Student: The target is a bacterial cysteine-rich CPCC domain-containing protein: MTLPLRCPCCGYKTLVERAGDEICPVCFWEDDGQDDADADEVWGGPNGNLSLSQARANYRAFGASSERRKPFVRPPIPEELL

The starting nanobody is: ELQLVESGGGLVQAGGSLTVSCAASGRPISTFISGWSRQAPGKERELVAGITRSGFTFYADSVKGRFTISRDNAKNTLYLQMNSLKPEDTAMYYCAADRDIPLSRRRRKVYLYWGQGTQVTVSG

A model of the two together, with the target as the first chain:
């Protein structure tokens, strides 16, 4: 097992487990277990009306999973890039 | 059931420091994402700082570098150390915790818990 695991939103190695009720420090995606197969769905819960697909697009566009989350993120650190 | 009680608020001069505490009971605070929000008169409540179950901390831009959140699991207590305080930090500070649980395979629910708040007033 190679920890940490990649965040499904930003792709950096920031999560100690998937679907573990954790927040990615780089993009602030609150991981509910969504991934490629269900990325277009809205599951509610900690991300509200945000789908993983929209969160990925947001990260590429302005560096966070959503606009309101921008103040809380930080850049990835070197070990998170690998 | 989780209960949260804040303490440690008070009057402090600008540039000063203050620590507020949040004593949790009923459940271990470490099993929640938890943190601090604040509300100044006439303003909406805003997230100030948080700490995840694994210990990642995050802060609002307005407090980065000045405030530090920490969690003592043995005492079941959150802390917010506030340094270099400014008059605009004046607010009621609320401890909060949330837990996300699956209701079904594709539906989740967030439960949110709040304390009653502790007042911090920064003069000068």
């Amino acid at each position: 097992m190679t920890l940490p695991l990649r965040c499904p939103c930003c792709g950096y190695k920031t999560l100690v487990e998937r679907a573990g009720d954790e927040i990615c420090p780089v993009c602030f995606w609150e991981d509910d277990g969504q991934d490629d197969a269900d990325a277009d769905e809205v599951w509610g819960g900690p991300n509200g009306n945000l789908s993983l697909s929209q969160a990925r697009a947001n990260y590429r566009a302005f560096g966070a999973s959503s606009e309101r989350r921008k103040p809380f993120v930080r850049p990835p650190i070197p070990e998170e890039l690998l | 059931e989780l209960q949260l009680v804040e303490s440690g608020g008070g009057l402090v001069q600008a540039g000063g420091s203050l620590t507020v505490s949040c004593a949790a009971s009923g459940r271990p605070i470490s099993t929640f994402i938890s943190g601090w929000s604040r509300q100044a008169p006439g303003k909406e409540r805003e997230l100030v700082a948080g700490i995840t179950r694994s210990g990642f901390t995050f802060y609002a831009d307005s407090v980065k570098g000045r405030f530090t959140i920490s969690r003592d699991n043995a005492k079941n207590t959150l802390y917010l150390q506030m340094n270099s305080l400014k008059p605009e930090d004046t607010a009621m500070y609320y401890c909060a915790a949330d837990r996300d649980i699956p209701l079904s395979r594709r539906r989740r629910k967030v439960y949110l818990y709040w304390g009653q708040g502790t007042q911090v007033t920064v003069s000068g």

With each chain numbered sequentially, where do they meet?

Tutor: The binder's CDR2 and nearby framework cover target I23, P25, F28 and F72. CDR3 reaches an acidic region around target D21, D32 and E41, beside W43 and P46. All structures and binding changes here are computed, with no measurement to confirm them.

Student: What does F58M/R106W do?

Tutor: Computed binding goes down sharply. Binder F58 in CDR2 rests against target I23, F28 and F72, while R106 in CDR3 forms a salt bridge with target E41. The edits remove a ring and a charge, and either loss could matter. The variant has no reliable pose.

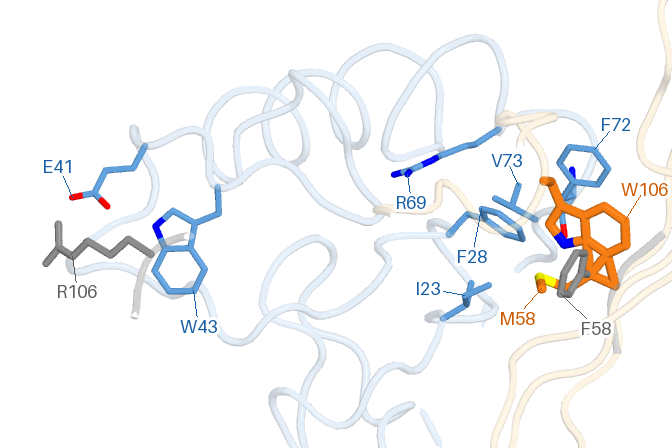
F58M/R106W overlaid on the earlier pose near target F28, E41, W43 and F72, with old side chains gray, new ones orange and target residues blue. Here and below, any dashes link polar atoms that lie close in one sampled model; the description keeps to bonds found in a majority of the models.

Student: And F58Y/R106Y?

Tutor: This is expected to be a much weaker binder. Tyrosine keeps the ring at 58 but brings a hydroxyl to a hydrophobic patch, and 106 again loses its charge. The new contacts are uncertain.

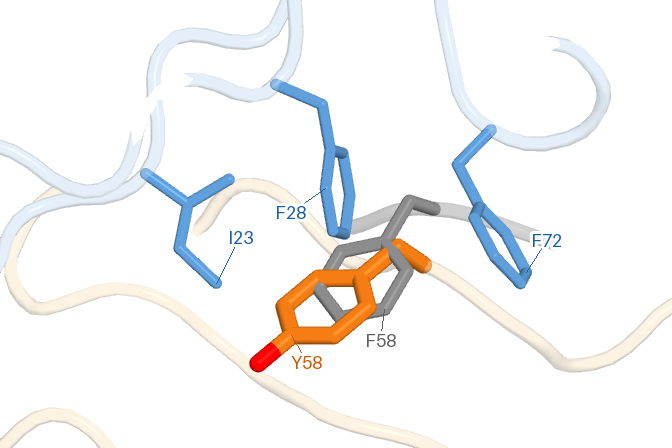
F58Y beside target I23, F28 and F72.

Student: What about D98R/R108S in CDR3?

Tutor: Computed binding goes up greatly, making this the current lead. Binder D98 sits near the like-charged target D21, whereas R98 forms a salt bridge with target E30. S108 gives up arginine's contacts with target D32 and W43, but binder P102 and R105 now touch those residues. Trading repulsion for attraction plausibly helps, though neither edit is tested alone.

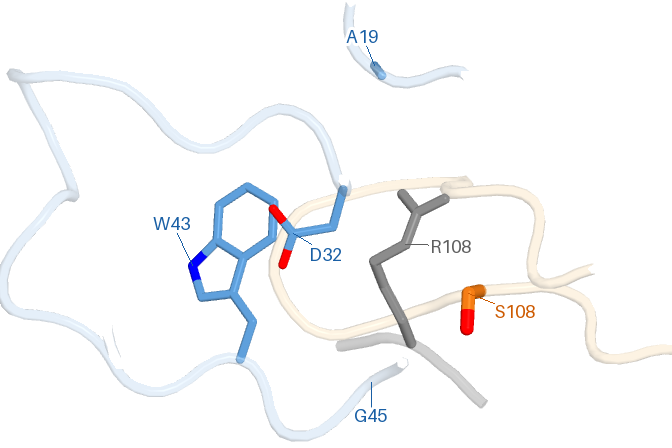
R108S beside target D32, W43 and G45.

Student: On that lead, D100R/R105H/R106M?

Tutor: Computed binding goes far down. In the lead, D100 hydrogen-bonds through its backbone to target D21, R105 pairs with target E41, and R106 only grazes the surface. Losing both arginines near E41 may hurt, but no dependable pose separates the effects.

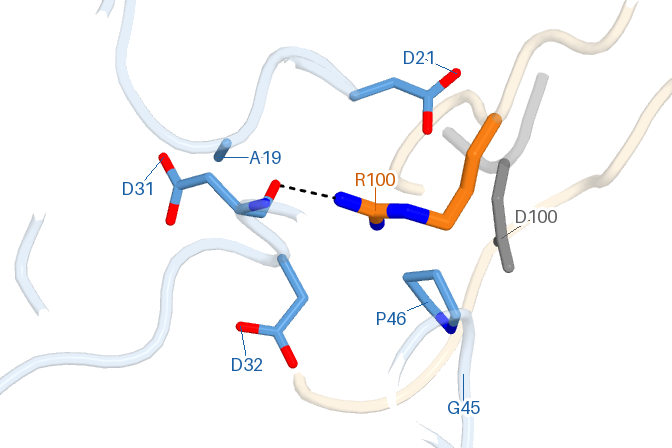
D100R near target D21, D32 and P46.

Student: How does I33Y/T52Q fare?

Tutor: A much weaker binder is expected. Binder I33 in CDR1 and T52 in CDR2 both lie against target I23. Larger side chains may crowd it, although the variant cannot be placed reliably.

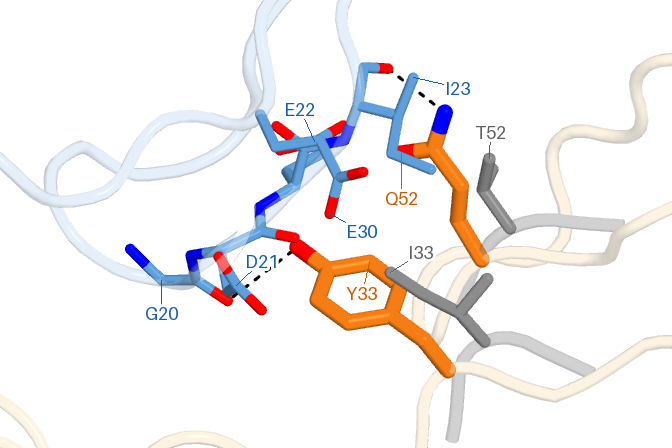
I33Y/T52Q around target D21, E22 and I23.

Student: And R98D/K109L?

Tutor: Computed binding goes down steeply, leaving no clear pose. Binder K109 has no lasting contact, so suspicion falls on 98, where an acid replaces the partner of target E30.

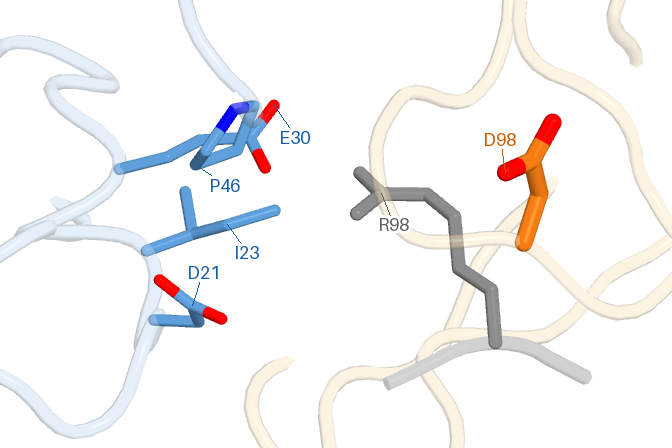
R98D near target D21 and E30.

Student: What happens with F58I/R99N?

Tutor: It is expected to be a far weaker binder. Position 58 loses its ring against target F28 and F72. Asparagine may also be too short to copy binder R99, which reaches target D21 and the G20 backbone. The pose is unresolved.

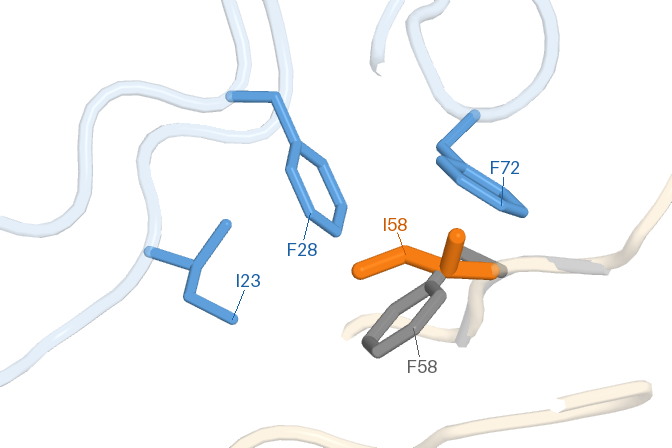
F58I overlaid on the earlier pose by target I23, F28 and F72.

Student: F56K/R106H?

Tutor: Computed binding goes down heavily. Binder F56 covers target P25 and F28, while R106 hardly touches the target. Putting a charge on that nonpolar patch seems the likelier cost, without a firm pose to confirm it.

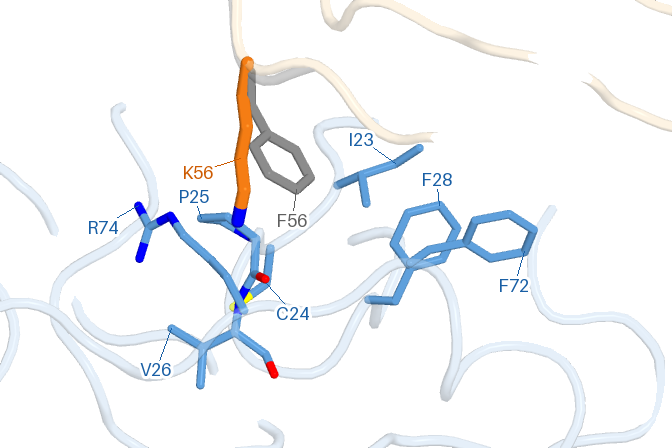
F56K overlaid on the earlier pose near target P25 and F28.

Student: What of R53T/R99K?

Tutor: Expect a much weaker binder, of uncertain placement. Both binder arginines hydrogen-bond to the target's G20 backbone, and R53 also pairs with target E17. Threonine lacks their reach, and lysine keeps the charge without the branched hydrogen-bonding tip.

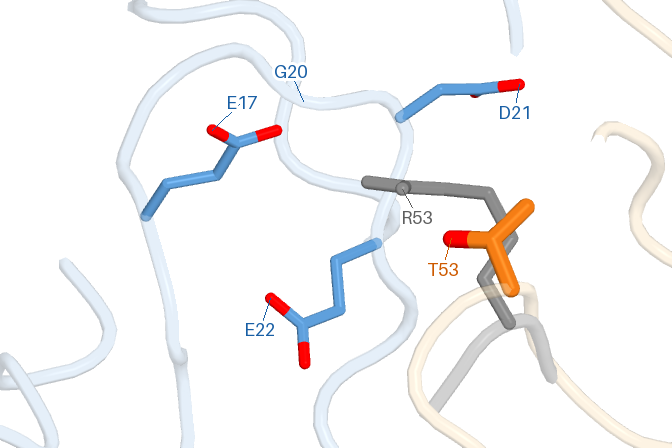
R53T near target E17, G20 and E22.

Student: And I33Y/R98F/R106L?

Tutor: Computed binding goes down markedly, with no trustworthy pose. Phenylalanine cannot keep the salt bridge to target E30, and tyrosine may crowd target I23. Binder R106 has little contact to lose.

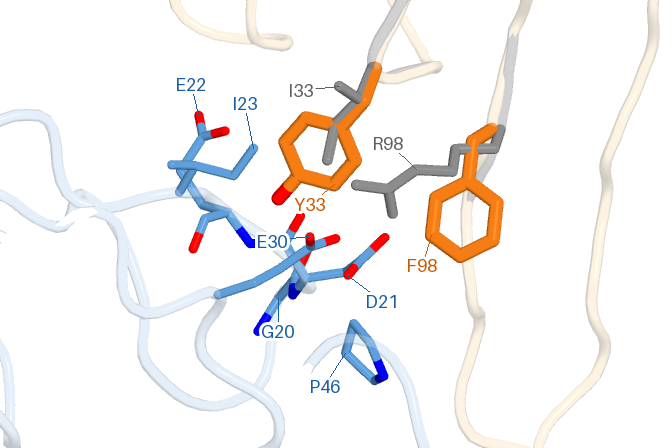
I33Y/R98F overlaid on the earlier pose near target D21, I23 and E30.

Student: How about F56Y/R105H/R106L?

Tutor: This variant is expected to be a far weaker binder. It removes binder R105's salt bridge to target E41 and adds a hydroxyl near target P25 and F28. Either could contribute, but the new contacts are unknown.

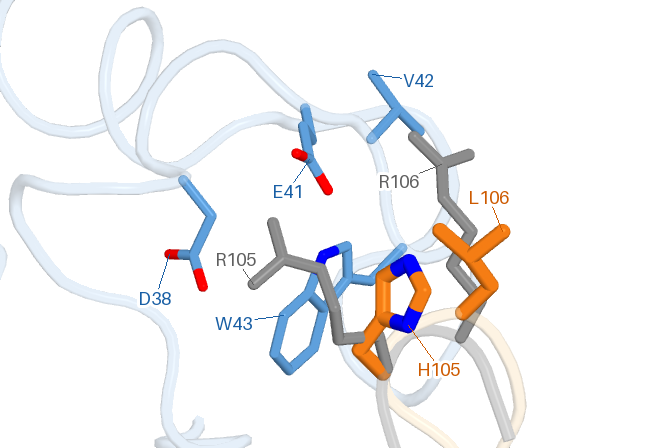
R105H/R106L overlaid on the earlier pose by target E41 and W43.

Student: What does T31E/D100R/K109G give?

Tutor: Computed binding goes up, and this becomes the current lead. Binder R100 keeps aspartate's contact with target P46, adds a salt bridge to D21 and lies against D32. Binder G109 brushes target G45 and P46, while position 31 stays out of contact. Elsewhere, binder R106 engages target E41, though F58 leaves target I23.

A positive charge plausibly suits these acids. Yet D100R also appears in the variant with R105H/R106M, so its companions matter.

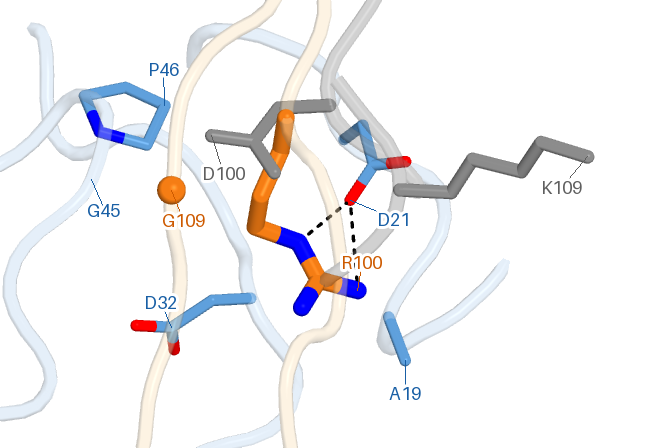
D100R/K109G near target D21, D32, G45 and P46.

Student: From there, I33V/R106H?

Tutor: It is expected to be a stronger binder and takes over as the current lead. The smaller V33 still touches target I23. Binder H106 stays against target W43 and replaces the salt bridge to E41 with a hydrogen bond. These similar contacts do not clearly explain the gain.

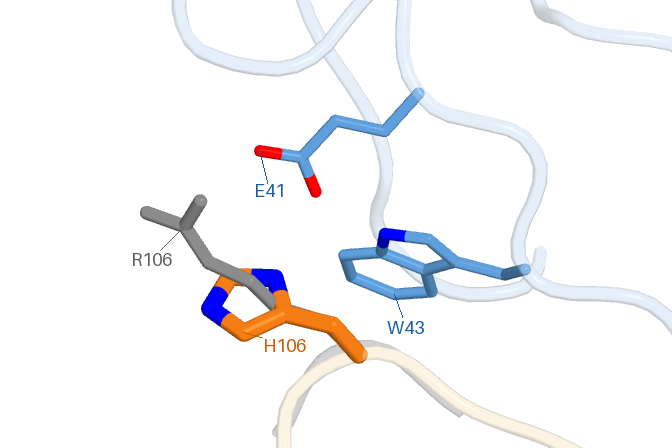
R106H beside target E41 and W43.

Student: And H106R/S108R?

Tutor: Computed binding goes down sharply. In the current lead, S108 makes backbone hydrogen bonds with target W43 and G45. R108 keeps them and leans on W43, while R106 regains the E41 salt bridge but loses W43. The contacts leave so large a drop unexplained.

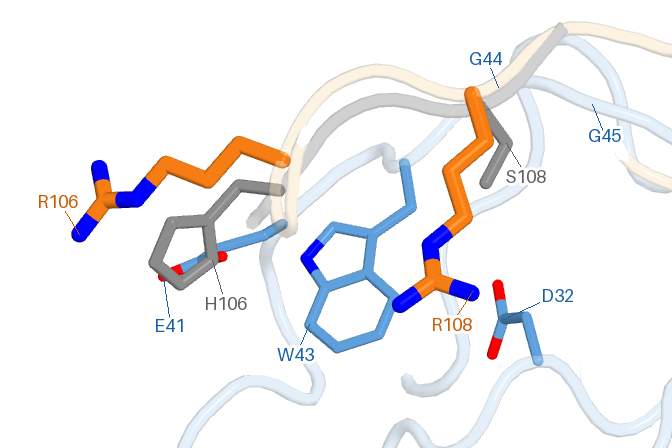
H106R/S108R near target E41, W43 and G45.

Student: What about R100L/S108L?

Tutor: A weaker binder is expected. L100 still touches target D21 and P46 but cannot form a salt bridge. L108 keeps the backbone bonds and adds contact with target D32 and W43. The lost charge may outweigh that packing, or bulk at 108 may itself be costly.

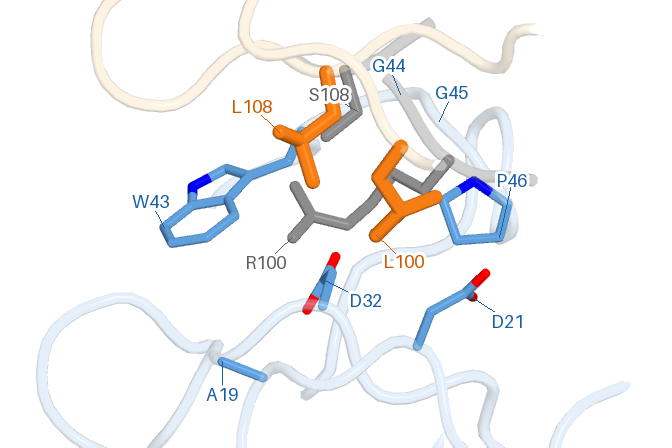
R100L/S108L near target D21, D32, W43 and P46.

Student: R53Y/V110I?

Tutor: Computed binding goes far down, and the pose is unclear. Binder R53 bonds to the target's G20 backbone, and V110 fits against target G45 and P46. Tyrosine may lose that bond, or isoleucine may overfill the space.

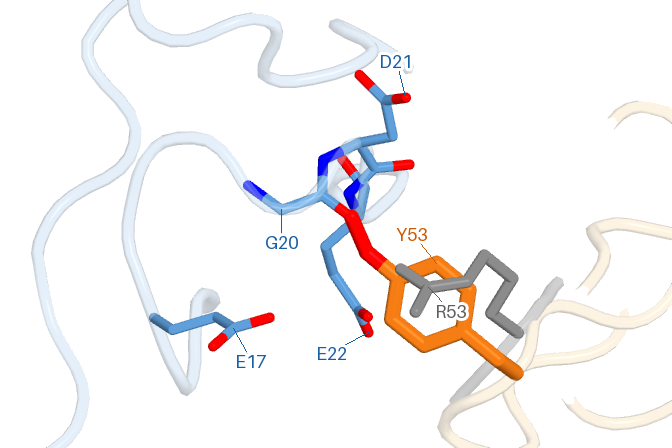
R53Y near target E17, G20 and E22.

Student: And R53N/F58E?

Tutor: That is expected to be a much weaker binder, with no settled pose. Glutamate brings charge to the aromatic target F28 and F72, probably a poor match, and asparagine may fall short of target G20.

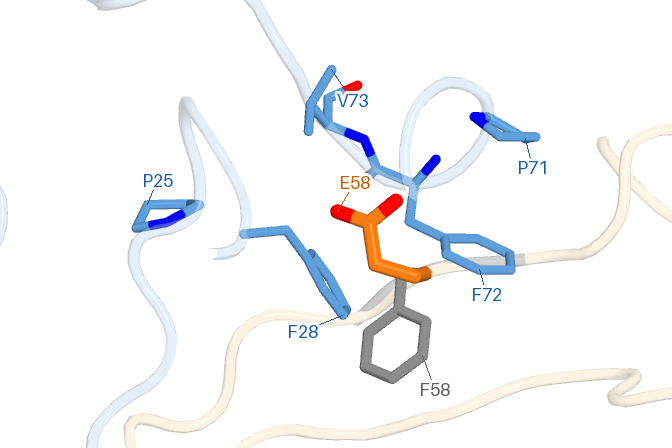
F58E overlaid on the earlier pose by target F28 and F72.

Student: How does H106R/S108R/L112D do?

Tutor: Computed binding goes down greatly. R106 pairs with target E41, R108 adds a hydrogen bond to the target's D32 backbone, and position 112 makes no steady contact either way. The contacts do not explain the loss, but this arginine pair again accompanies one.

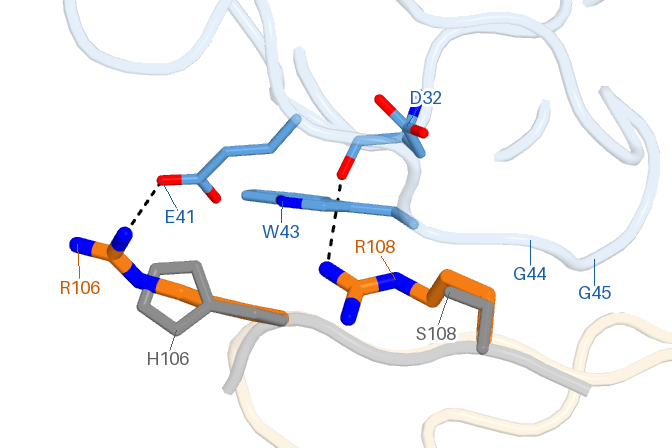
H106R/S108R near target D32, E41 and W43.

Student: What about F56E/F58S/R100H?

Tutor: A far weaker binder is expected. The edits remove the rings covering target P25, R74, F28 and F72, plus an arginine paired with target D21. Both parts of the interface probably suffer, though no reliable pose emerges.

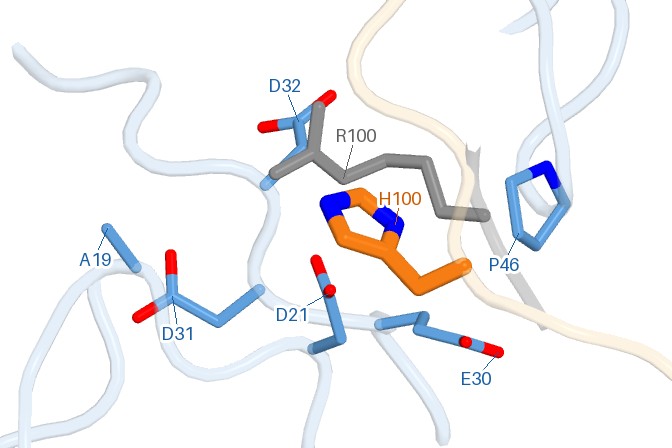
R100H overlaid on the earlier pose near target D21, D32 and P46.

Student: Which design comes out best overall?

Tutor: The one carrying T31E/I33V/D98R/D100R/R106H/S108 in place of the starting residues, together with K109G: ELQLVESGGGLVQAGGSLTVSCAASGRPISEFVSGWSRQAPGKERELVAGITRSGFTFYADSVKGRFTISRDNAKNTLYLQMNSLKPEDTAMYYCAARRRIPLSRHRSGVYLYWGQGTQVTVSG

It is expected to be a much stronger binder than the start, and its interface is modelled with confidence.

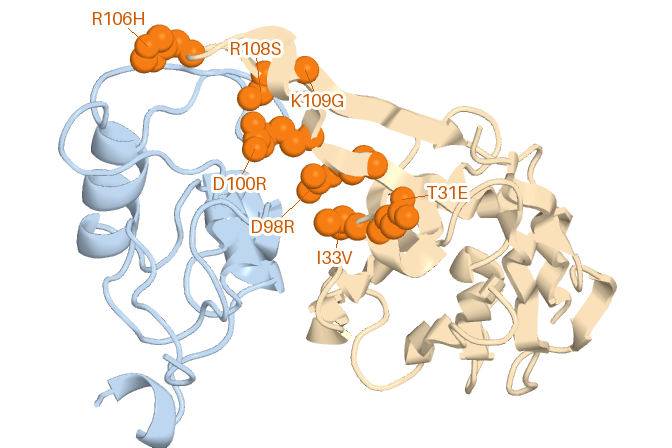
The final complex, with the target pale blue, the binder pale orange and side chains that differ from the start as orange spheres.

Student: So what does this target want from a binder?

Tutor: The predictions favor positive charge at specific CDR3 positions: R98 facing target E30, and R99 and R100 facing target D21. In CDR2 they favor phenylalanines at 56 and 58 over target P25, F28 and F72, with R53 bonding to target G20. Binder S54 bonds to target E22, though it is never varied. Compact residues suit the rest: V33 and T52 against target I23, H106 by target E41 and W43, and S108 and V110 along the target's W43 to P46 stretch.

They disfavor charges in place of the CDR2 rings, an acid at 98, bulk at 33, and restoring arginines at both 106 and 108. Since every variant combines edits, each single-position preference remains an inference.